The target is an HTH MarR-type domain-containing protein from Eubacteriales: MYSSEQLGDLLIAINKELKTKIERELKFYGIGMGQLHILMLFYAHSGETFSQNDIVKLLNIDKGNISRSIMKLQDKEYLEQVPTNSKTYRLSEQGIVLKTEIMSKFNTLHQAMILDIGQNELKQTVLTLSQILKNLEVF

The starting binder is a 117-residue nanobody: EVQLVESGGGLVQPGGSLRLSCAASGGTFVGSVMGWFRQAPGKEREFVAAINQKKGETAYADSVKGRFTISADNSKNTAYLQMNSLKPEDTAVYYCAKFHFILGPDWGQGTLVTVSS

Backbone model:
């Protein structure tokens, strides 16, 4: 049981458990967290193309890691180069199909995470955590 | 739950300008990226611009580069889209989106921009 003075330890433990569960689900598709971050950008911008430099600018991930993640997504056929501009990428058909499966897995994980938590408690928890994040961002 | 409210749409003549705003409420910044999309009648929703709120870094669709500018005010949880040199082809409902990692983006309700002489 965690006290209020142990809030930081609790957040670290929650993050570790969540990351482990996410990585386990992604393993079935041959990808990891780095690939997921890139996919989520493309999923949020349905039908769009991005250059490697665009991805570096929009995501807070170093350029080397992004380059390796793009190569892996191409190898798995989830991303493809745009035929008219080889410096830009788009989701393949397989990458688009994968969206539904990943979102279903994450919804299941979300439901497991909030099990036995009332809606009012959840809402308040999100508000409190949001303020904590904002406080850390200005630190 | 984050709610997104777009404003600033309207009727404007070709060559004119509009400034769209997207205010996020009900929470704070999570996931770091906000964007603008648009949907013209009978067409699929398409990307317009995105900004990483913490870094201030941006990306644009080719069709709007040089004419549109995205910006953000992190203290107000608000993103802006300055649209200059507007063309009839820019006519669409413009949607704001806030991206976060696990559950996909939150979407606004949209604001109509009509560019017509």
């Amino acid at each position: 049981m965690y006290s209020s003075e142990q809030l930081g330890d609790l957040l670290i433990a929650i993050n570790k458990e969540l990351k482990t569960k996410i990585e386990r689900e992604l393993k079935f598709y041959g990808i990891g967290m780095g690939q997921l971050h890139i996919l989520m950008l493309f999923y949020a911008h349905s039908g769009e193309t991005f250059s490697q430099n665009d991805i570096v600018k929009l995501l807070n991930i170093d350029k080397g890691n992004i380059s390796r993640s793009i190569m892996k997504l191409q190898d798995k056929e989830y991303l493809e180069q745009v035929p008219t501009n080889s410096k830009t990428y788009r989701l393949s058909e397989q990458g688009i199909v994968l969206k539904t499966e990943i979102m279903s897995k994450f919804n299941t994980l979300h439901q497991a995470m909030i099990l036995d938590i009332g809606q009012n408690e959840l809402k308040q928890t999100v508000l409190t955590l949001s303020q904590i994040l904002k406080n850390l961002e200005v630190f | 739950e984050v709610q997104l409210v777009e404003s600033g749409g309207g009727l404007v003549q070709p060559g004119g300008s509009l400034r769209l705003s997207c205010a996020a409420s009900g929470g704070t910044f999570v996931g770091s990226v906000m964007g603008w999309f648009r949907q013209a009648p009978g067409k699929e929703r398409e990307f317009v611009a995105a900004i990483n709120q913490k870094k201030g870094e941006t990306a644009y669709a080719d069709s709007v580069k040089g004419r549109f500018t995205i910006s953000a005010d992190n203290s107000k949880n608000t993103a802006y889209l300055q649209m200059n040199s507007l063309k009839p082809e820019d006519t669409a409902v413009y949607y704001c989106a806030k991206f976060h990692f696990i559950l996909g983006p939150d979407w606004g309700q949209g604001t109509l921009v009509t560019v017509s002489s």

The target site is largely helical, mixing nonpolar residues such as Ile22, Leu36, Met40 and Leu58 with polar and charged ones such as Lys57, Asn60 and Lys99. Numbering is sequential along each chain and follows no antibody scheme. All structures and outcomes here are computed predictions, untested by experiment. Each trial edits the best binder so far, called the incumbent.

## Trial 1: Position 102

The starting design has no reliable binding pose, so the contacts of its CDR3 residue Ile102 are unknown. True or false: the Ile102→Leu variant is predicted to bind less tightly than the start?

False; it is predicted to bind more tightly and becomes the incumbent. Leu102 rests against target Ile22 and Phe106. Moving the side chain's branch away from the backbone probably improves the fit to this nonpolar patch.

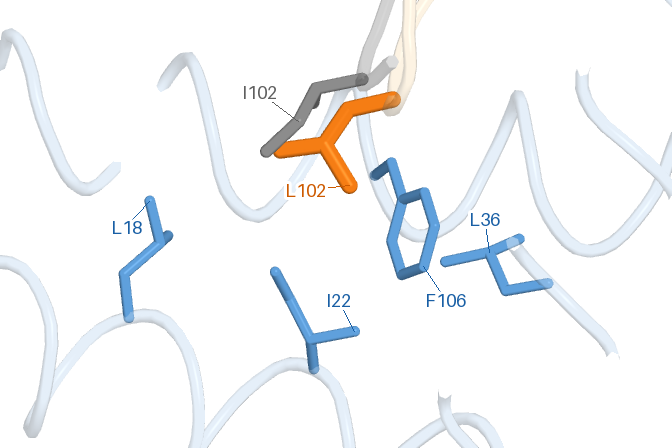
Ile102→Leu is shown with the old side chain in gray, the new in orange, and target Leu18, Ile22, Leu36 and Phe106 in blue. Throughout, dashed lines are the polar contacts of just the one model drawn; the text goes by what most predictions agree on, which may be fewer bonds.

## Trial 2: Positions 26, 50 and 102

Binder Gly26 has no steady partner, Ala50 touches target Leu58, and Leu102 meets target Ile22 and Phe106. In which direction does Gly26→Pro/Ala50→Val/Leu102→Met push predicted binding?

Sharply downward, so the incumbent stays. The variant has no dependable pose, leaving no contacts to show which edit is responsible.

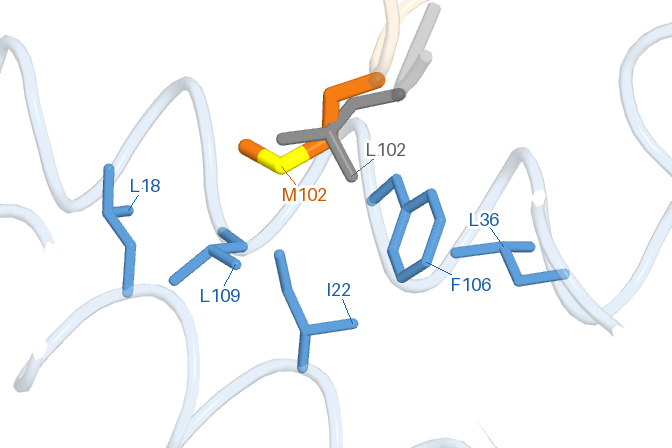
Leu102→Met is shown with target Ile22, Phe106 and Leu109.

## Trial 3: Positions 50 and 101

Binder Ala50 lies against target Leu58, and Phe101 in CDR3 against target Met33, Leu36 and His37. If you ordered Ala50→Trp/Phe101→Tyr, should you expect better or worse binding than the incumbent's?

Much worse by prediction, and the pair is dropped. No convincing pose emerges. Both edits enlarge interface residues, so crowding is plausible, though this trial cannot separate them.

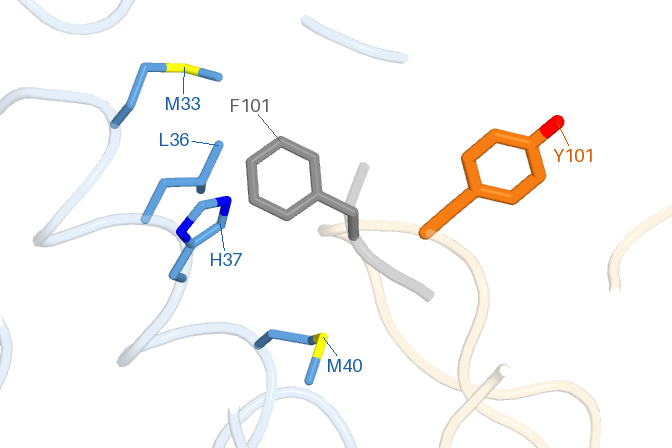
Phe101→Tyr is laid onto the earlier pose beside target Met33, Leu36 and His37.

## Trial 4: Positions 54, 57 and 101

In CDR2, Lys54 grazes target Asn60 and Glu137, and Glu57 touches target Lys57. Binder Phe101 meets target Met33, Leu36 and His37. Should you worry that Lys54→Arg/Glu57→Asn/Phe101→Arg might wreck binding?

Yes, binding is predicted to worsen greatly, and the incumbent stands. The pose becomes uncertain, perhaps because a charge enters a largely nonpolar patch while an acid beside target Lys57 disappears.

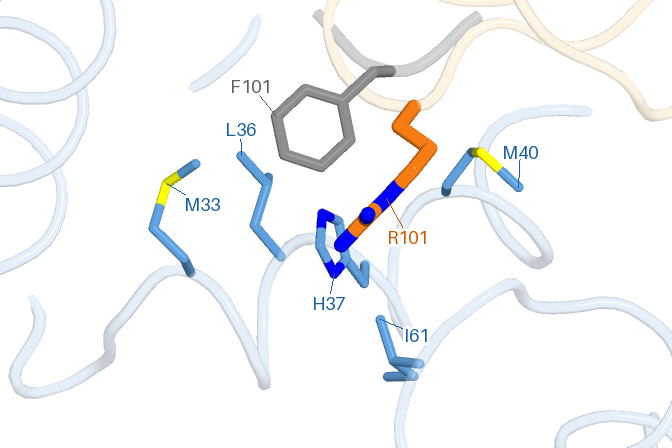
Phe101→Arg is laid onto the earlier pose beside target Met33, Leu36, His37 and Met40.

## Trial 5: Positions 55 and 102

Lys55 in CDR2 hydrogen-bonds to the target backbone at Val56 and Leu59 and touches target Asn60. Binder Leu102 sits on target Ile22 and Phe106. Does Lys55→Trp/Leu102→Gln make the modelled association less stable?

Yes, far less stable, and neither edit is kept. The binder cannot be placed reliably. Tryptophan cannot reproduce lysine's bonding, and glutamine brings polarity to a greasy patch; either could hurt.

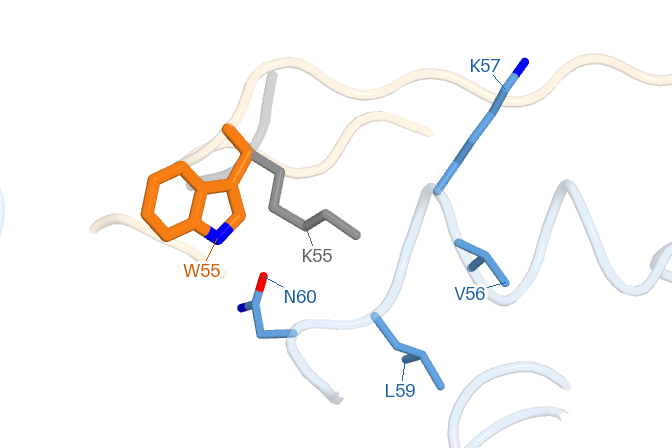
Lys55→Trp is laid onto the earlier pose beside target Val56, Lys57, Leu59 and Asn60.

## Trial 6: Position 102

Binder Leu102 still contacts target Ile22 and Phe106. True or false: Leu102→Met alone is predicted to loosen binding?

False; predicted binding is roughly equal, and leucine stays. Met102 keeps both partners and also reaches target Leu18 and Leu109, while binder Thr28 loses target Ser130, so gains and losses may cancel. Trial 2's decline therefore probably involves its other edits.

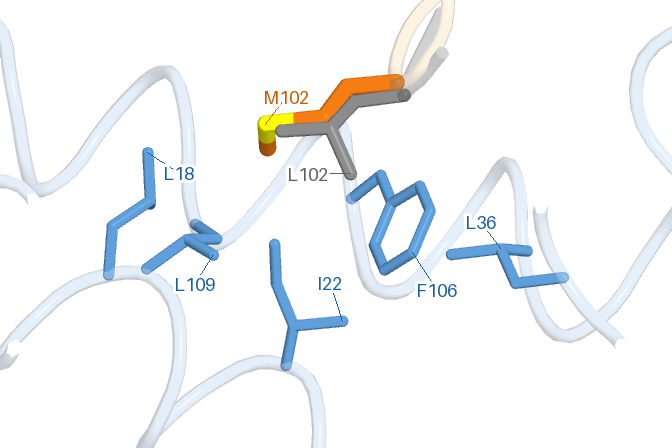
Leu102→Met is shown with target Leu18, Ile22, Phe106 and Leu109.

## Trial 7: Positions 52 and 102

Asn52 in CDR2 lies against target Leu58, hydrogen-bonding to its backbone and to target Asn60. Binder Leu102 touches target Ile22 and Phe106. Which way does Asn52→Val/Leu102→Phe move computed binding?

Steeply down, leaving the incumbent in place. No trustworthy pose remains. Valine cannot make asparagine's side-chain hydrogen bonds, and phenylalanine may be too bulky, but neither edit is tested alone.

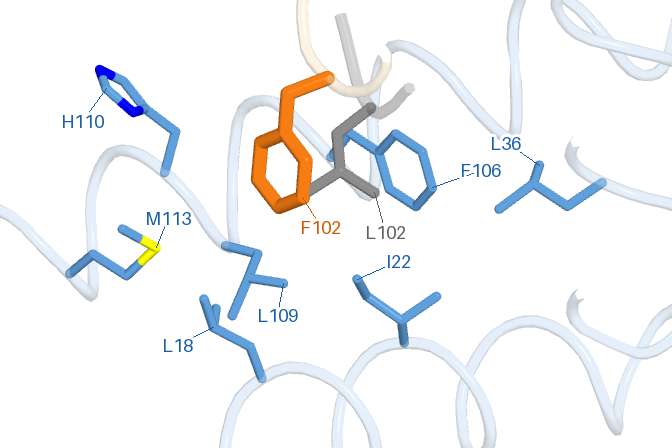
Leu102→Phe is shown with target Leu18, Ile22, Phe106 and His110.

## Trial 8: Position 101

Binder Phe101 nestles against target Met33, Leu36 and His37. You are considering ordering Phe101→Tyr by itself: is it expected to bind better or worse than the incumbent?

Worse; predicted binding drops heavily, and the edit is discarded. One added hydroxyl unsettles the pose, suggesting little room here for extra length or polarity. This edit could suffice to explain trial 3.

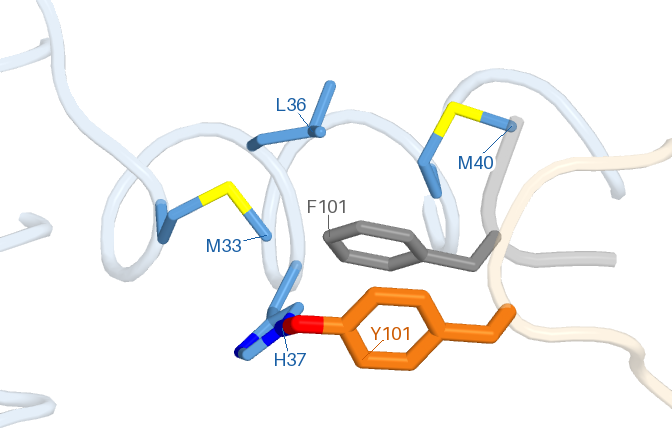
Phe101→Tyr is shown with target Met33, Leu36, His37 and Met40.

## Trial 9: Position 101

Phe101→Leu removes the binder's aromatic ring from target Met33, Leu36 and His37. Is there reason to fear for binding?

No, the edit is predicted to enhance it and joins the incumbent. Leu101 keeps target Leu36 and His37 but gives up Met33, while binder Leu103 gains target Phe106 and Asn107. A smaller nonpolar side chain may let the loop seat better.

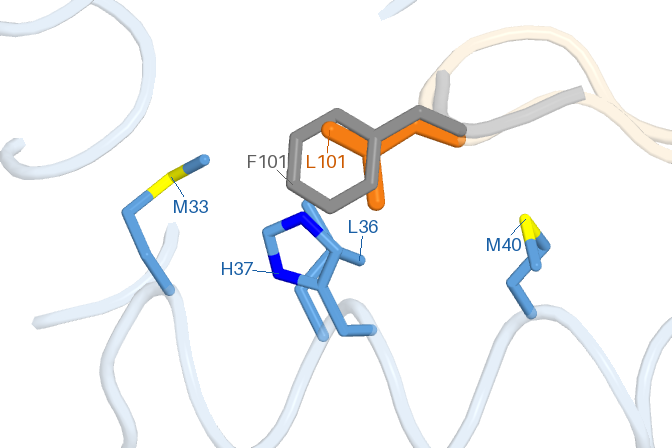
Phe101→Leu is shown with target Met33, Leu36, His37 and Met40.

## Trial 10: Positions 54, 57 and 104

Binder Lys54 brushes target Asn60, Glu57 rests on target Lys57, and Gly104 in CDR3 just reaches target Met103. Does Lys54→Arg/Glu57→Tyr/Gly104→Trp destabilize the predicted complex?

Yes, severely, so the incumbent is unchanged. The variant finds no clear pose. Removing the acid at binder position 57 or replacing glycine with a large ring could be responsible.

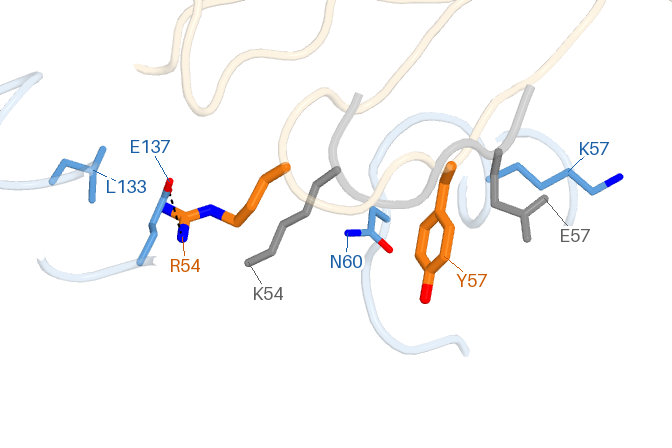
Lys54→Arg/Glu57→Tyr is shown with target Lys57, Asn60, Leu133 and Glu137.

## Trial 11: Positions 52, 59 and 99

Binder Asn52 hydrogen-bonds to target Leu58 and Asn60. Ala59 in CDR2 touches target Asp54 and Leu58, and Phe99 in CDR3 covers target Met40, Leu41 and Ala44. True or false: Asn52→Asp/Ala59→Tyr/Phe99→Tyr is predicted to bind less tightly than the incumbent?

True, by a wide margin, and the edits are dropped. Without a reliable pose the cause is uncertain; a new charge near the target backbone and crowding by the tyrosines are both candidates.

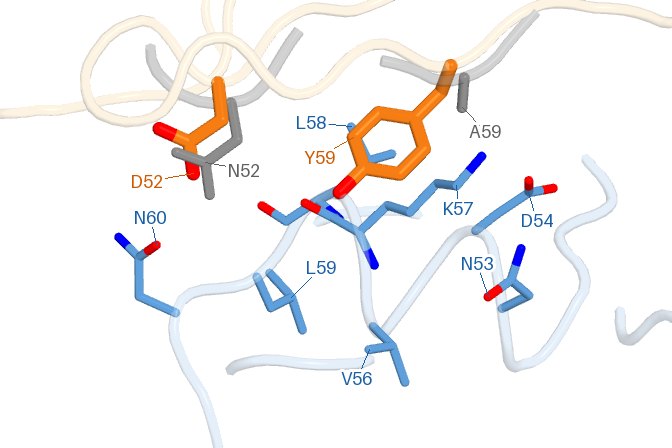
Asn52→Asp/Ala59→Tyr is laid onto the earlier pose beside target Asp54, Leu58 and Asn60.

## Trial 12: Positions 30, 99 and 101

Val30 in CDR1 touches target Lys134. Binder Phe99 meets target Met40, Leu41 and Ala44, and Leu101 meets target Leu36 and His37. Where does Val30→Ile/Phe99→Pro/Leu101→Phe send predicted binding?

Far downward, and the incumbent holds. No firm pose survives. Proline removes an aromatic surface and may distort CDR3, while Phe101 reverses trial 9, though each edit's share is unknown.

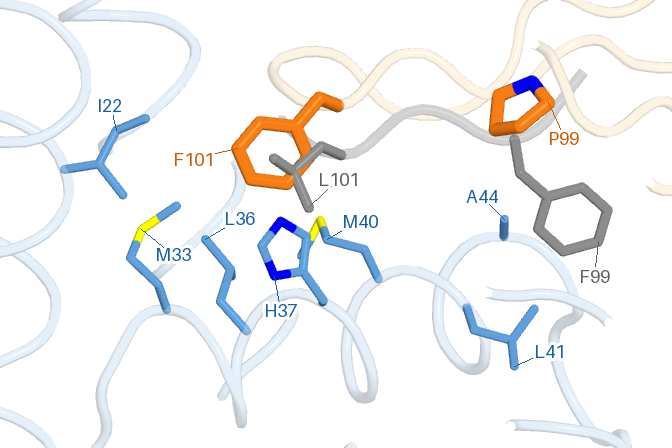
Phe99→Pro/Leu101→Phe is shown with target Leu36, His37, Met40, Leu41 and Ala44.

## Trial 13: Position 55

Binder Lys55 now hydrogen-bonds to the target backbone at Val56, Lys57 and Leu59 and touches target Asn60. Before ordering Lys55→Asn, would you expect better or worse binding?

Predicted binding is far worse, and lysine stays in the incumbent. The pose becomes unreliable, plausibly because short, neutral asparagine cannot replace those bonds in this setting.

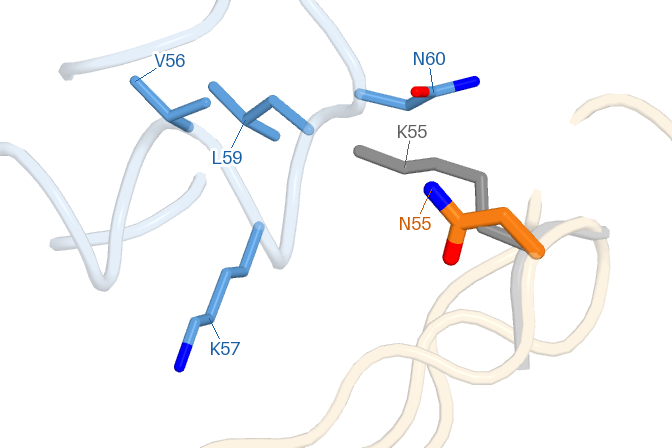
Lys55→Asn is shown with target Val56, Lys57, Leu59 and Asn60.

## Trial 14: Positions 33 and 104

Val33 in CDR1 only skims target Met40, Leu41 and Leu58, as binder Gly104 does target Met103. Should you worry about Val33→Ile/Gly104→Asp spoiling binding?

No, binding is predicted to improve, and both edits are carried forward. Ile33 settles against target Met40 and Leu58, and Asp104 forms a salt bridge with target Lys99. Fuller packing, charge pairing or both apparently outweigh the losses: binder Asn52 no longer bonds to target Asn60, and binder Leu103 leaves target Phe106 and Asn107.

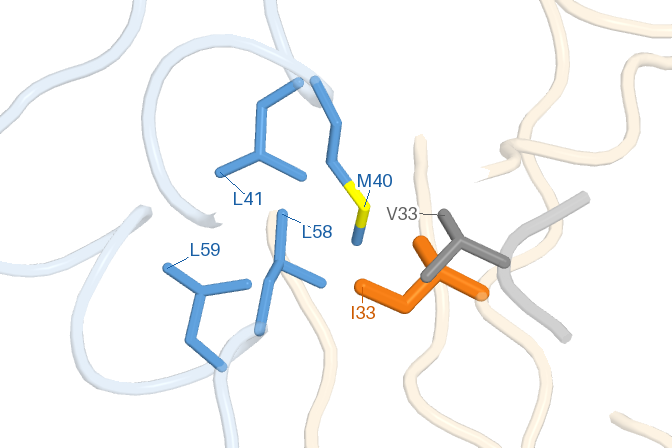
Val33→Ile is shown with target Met40, Leu41, Leu58 and Leu59.

## Trial 15: Positions 50, 55 and 103

Binder Ala50 touches target Leu58, Lys55 now merely rests on target Asn60, and Leu103 grazes target Met103. Does Ala50→Leu/Lys55→Asn/Leu103→Arg make the modelled association less stable?

No, it becomes far more stable, and this variant is the new incumbent. Leu50 spans target Phe50 and Leu58, Asn55 hydrogen-bonds to the backbone of target Lys57, and Arg103 lightly brushes target Tyr43 and Met103.

Elsewhere, binder Thr28 gains a hydrogen bond to target Ser130, framework Phe37 reaches target Glu48, and binder Ile33 trades target Met40 for Leu41. Binder Ala59 and Phe99 lose target Leu58 and Leu41, respectively.

Leu50 may fill a nonpolar gap, but no edit can take sole credit. Asn55, damaging in trial 13, is perhaps tolerated because lysine's backbone bonds are already gone, or because its companions compensate.

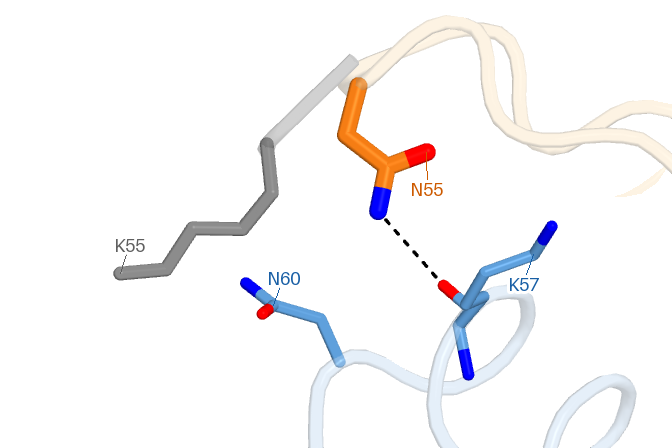
Lys55→Asn is shown with target Lys57 and Asn60.

## Trial 16: Position 29

Phe29 in CDR1 makes no lasting contact with the target. True or false: Phe29→Leu is predicted to weaken binding?

True, and greatly, so phenylalanine stays. Leu29 has no steady partner either, yet binder Thr28 loses its hydrogen bond to target Ser130, Ile33 loses target Leu41, Ala59 shifts from target Asp54 to Leu58, and Val30 gains target Glu137. The ring probably supports CDR1 from within.

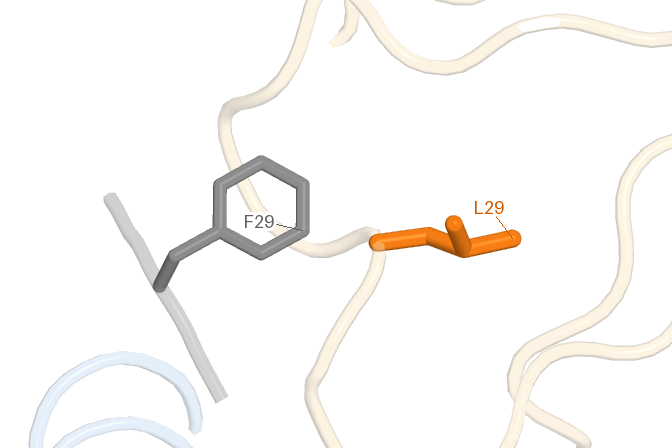
Phe29→Leu is shown with the old binder laid onto the new pose and no target residue near enough to draw.

## What the target wants

The best design, from trial 15, is predicted to bind far better than the start, with a confidently modelled interface. It carries Val33→Ile/Ala50→Leu/Lys55→Asn/Phe101→Leu/Ile102→Leu/Leu103→Arg/Gly104→Asp.

Its sequence is: EVQLVESGGGLVQPGGSLRLSCAASGGTFVGSIMGWFRQAPGKEREFVALINQKNGETAYADSVKGRFTISADNSKNTAYLQMNSLKPEDTAVYYCAKFHLLRDPDWGQGTLVTVSS

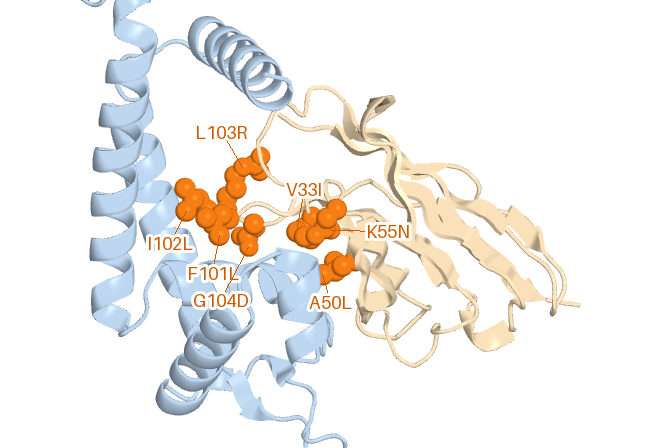
The final complex shows the target in pale blue and the binder in pale orange, with side chains changed from the start as orange spheres.

The predictions favor a nonpolar CDR3 core: Phe99 on target Met40, Tyr43 and Ala44, Leu101 on target Leu36, His37 and Met40, and Leu102 on target Ile22 and Phe106. Single edits support both leucines, with methionine about equal at 102. Grouped edits suggest that binder Ile33 and Leu50 suit the surface around target Leu41, Phe50 and Leu58.

Around this core, the favored design pairs binder Lys54, Glu57 and Asp104 with the opposite charges of target Glu137, Lys57 and Lys99. Binder Asn52 and Asn55 hydrogen-bond to the target backbone, and Thr28 to target Ser130. Framework Phe37, Arg45, Phe47 and Trp107 hold the target loop from Ala44 to Phe50.

The predictions argue against tyrosine at binder position 101 and against trading Phe29 for leucine. Bulky aromatics introduced at the interface appear only in losing variants, mostly alongside other edits. Position 55 depends on context, so its side chain is best judged within the design that will carry it.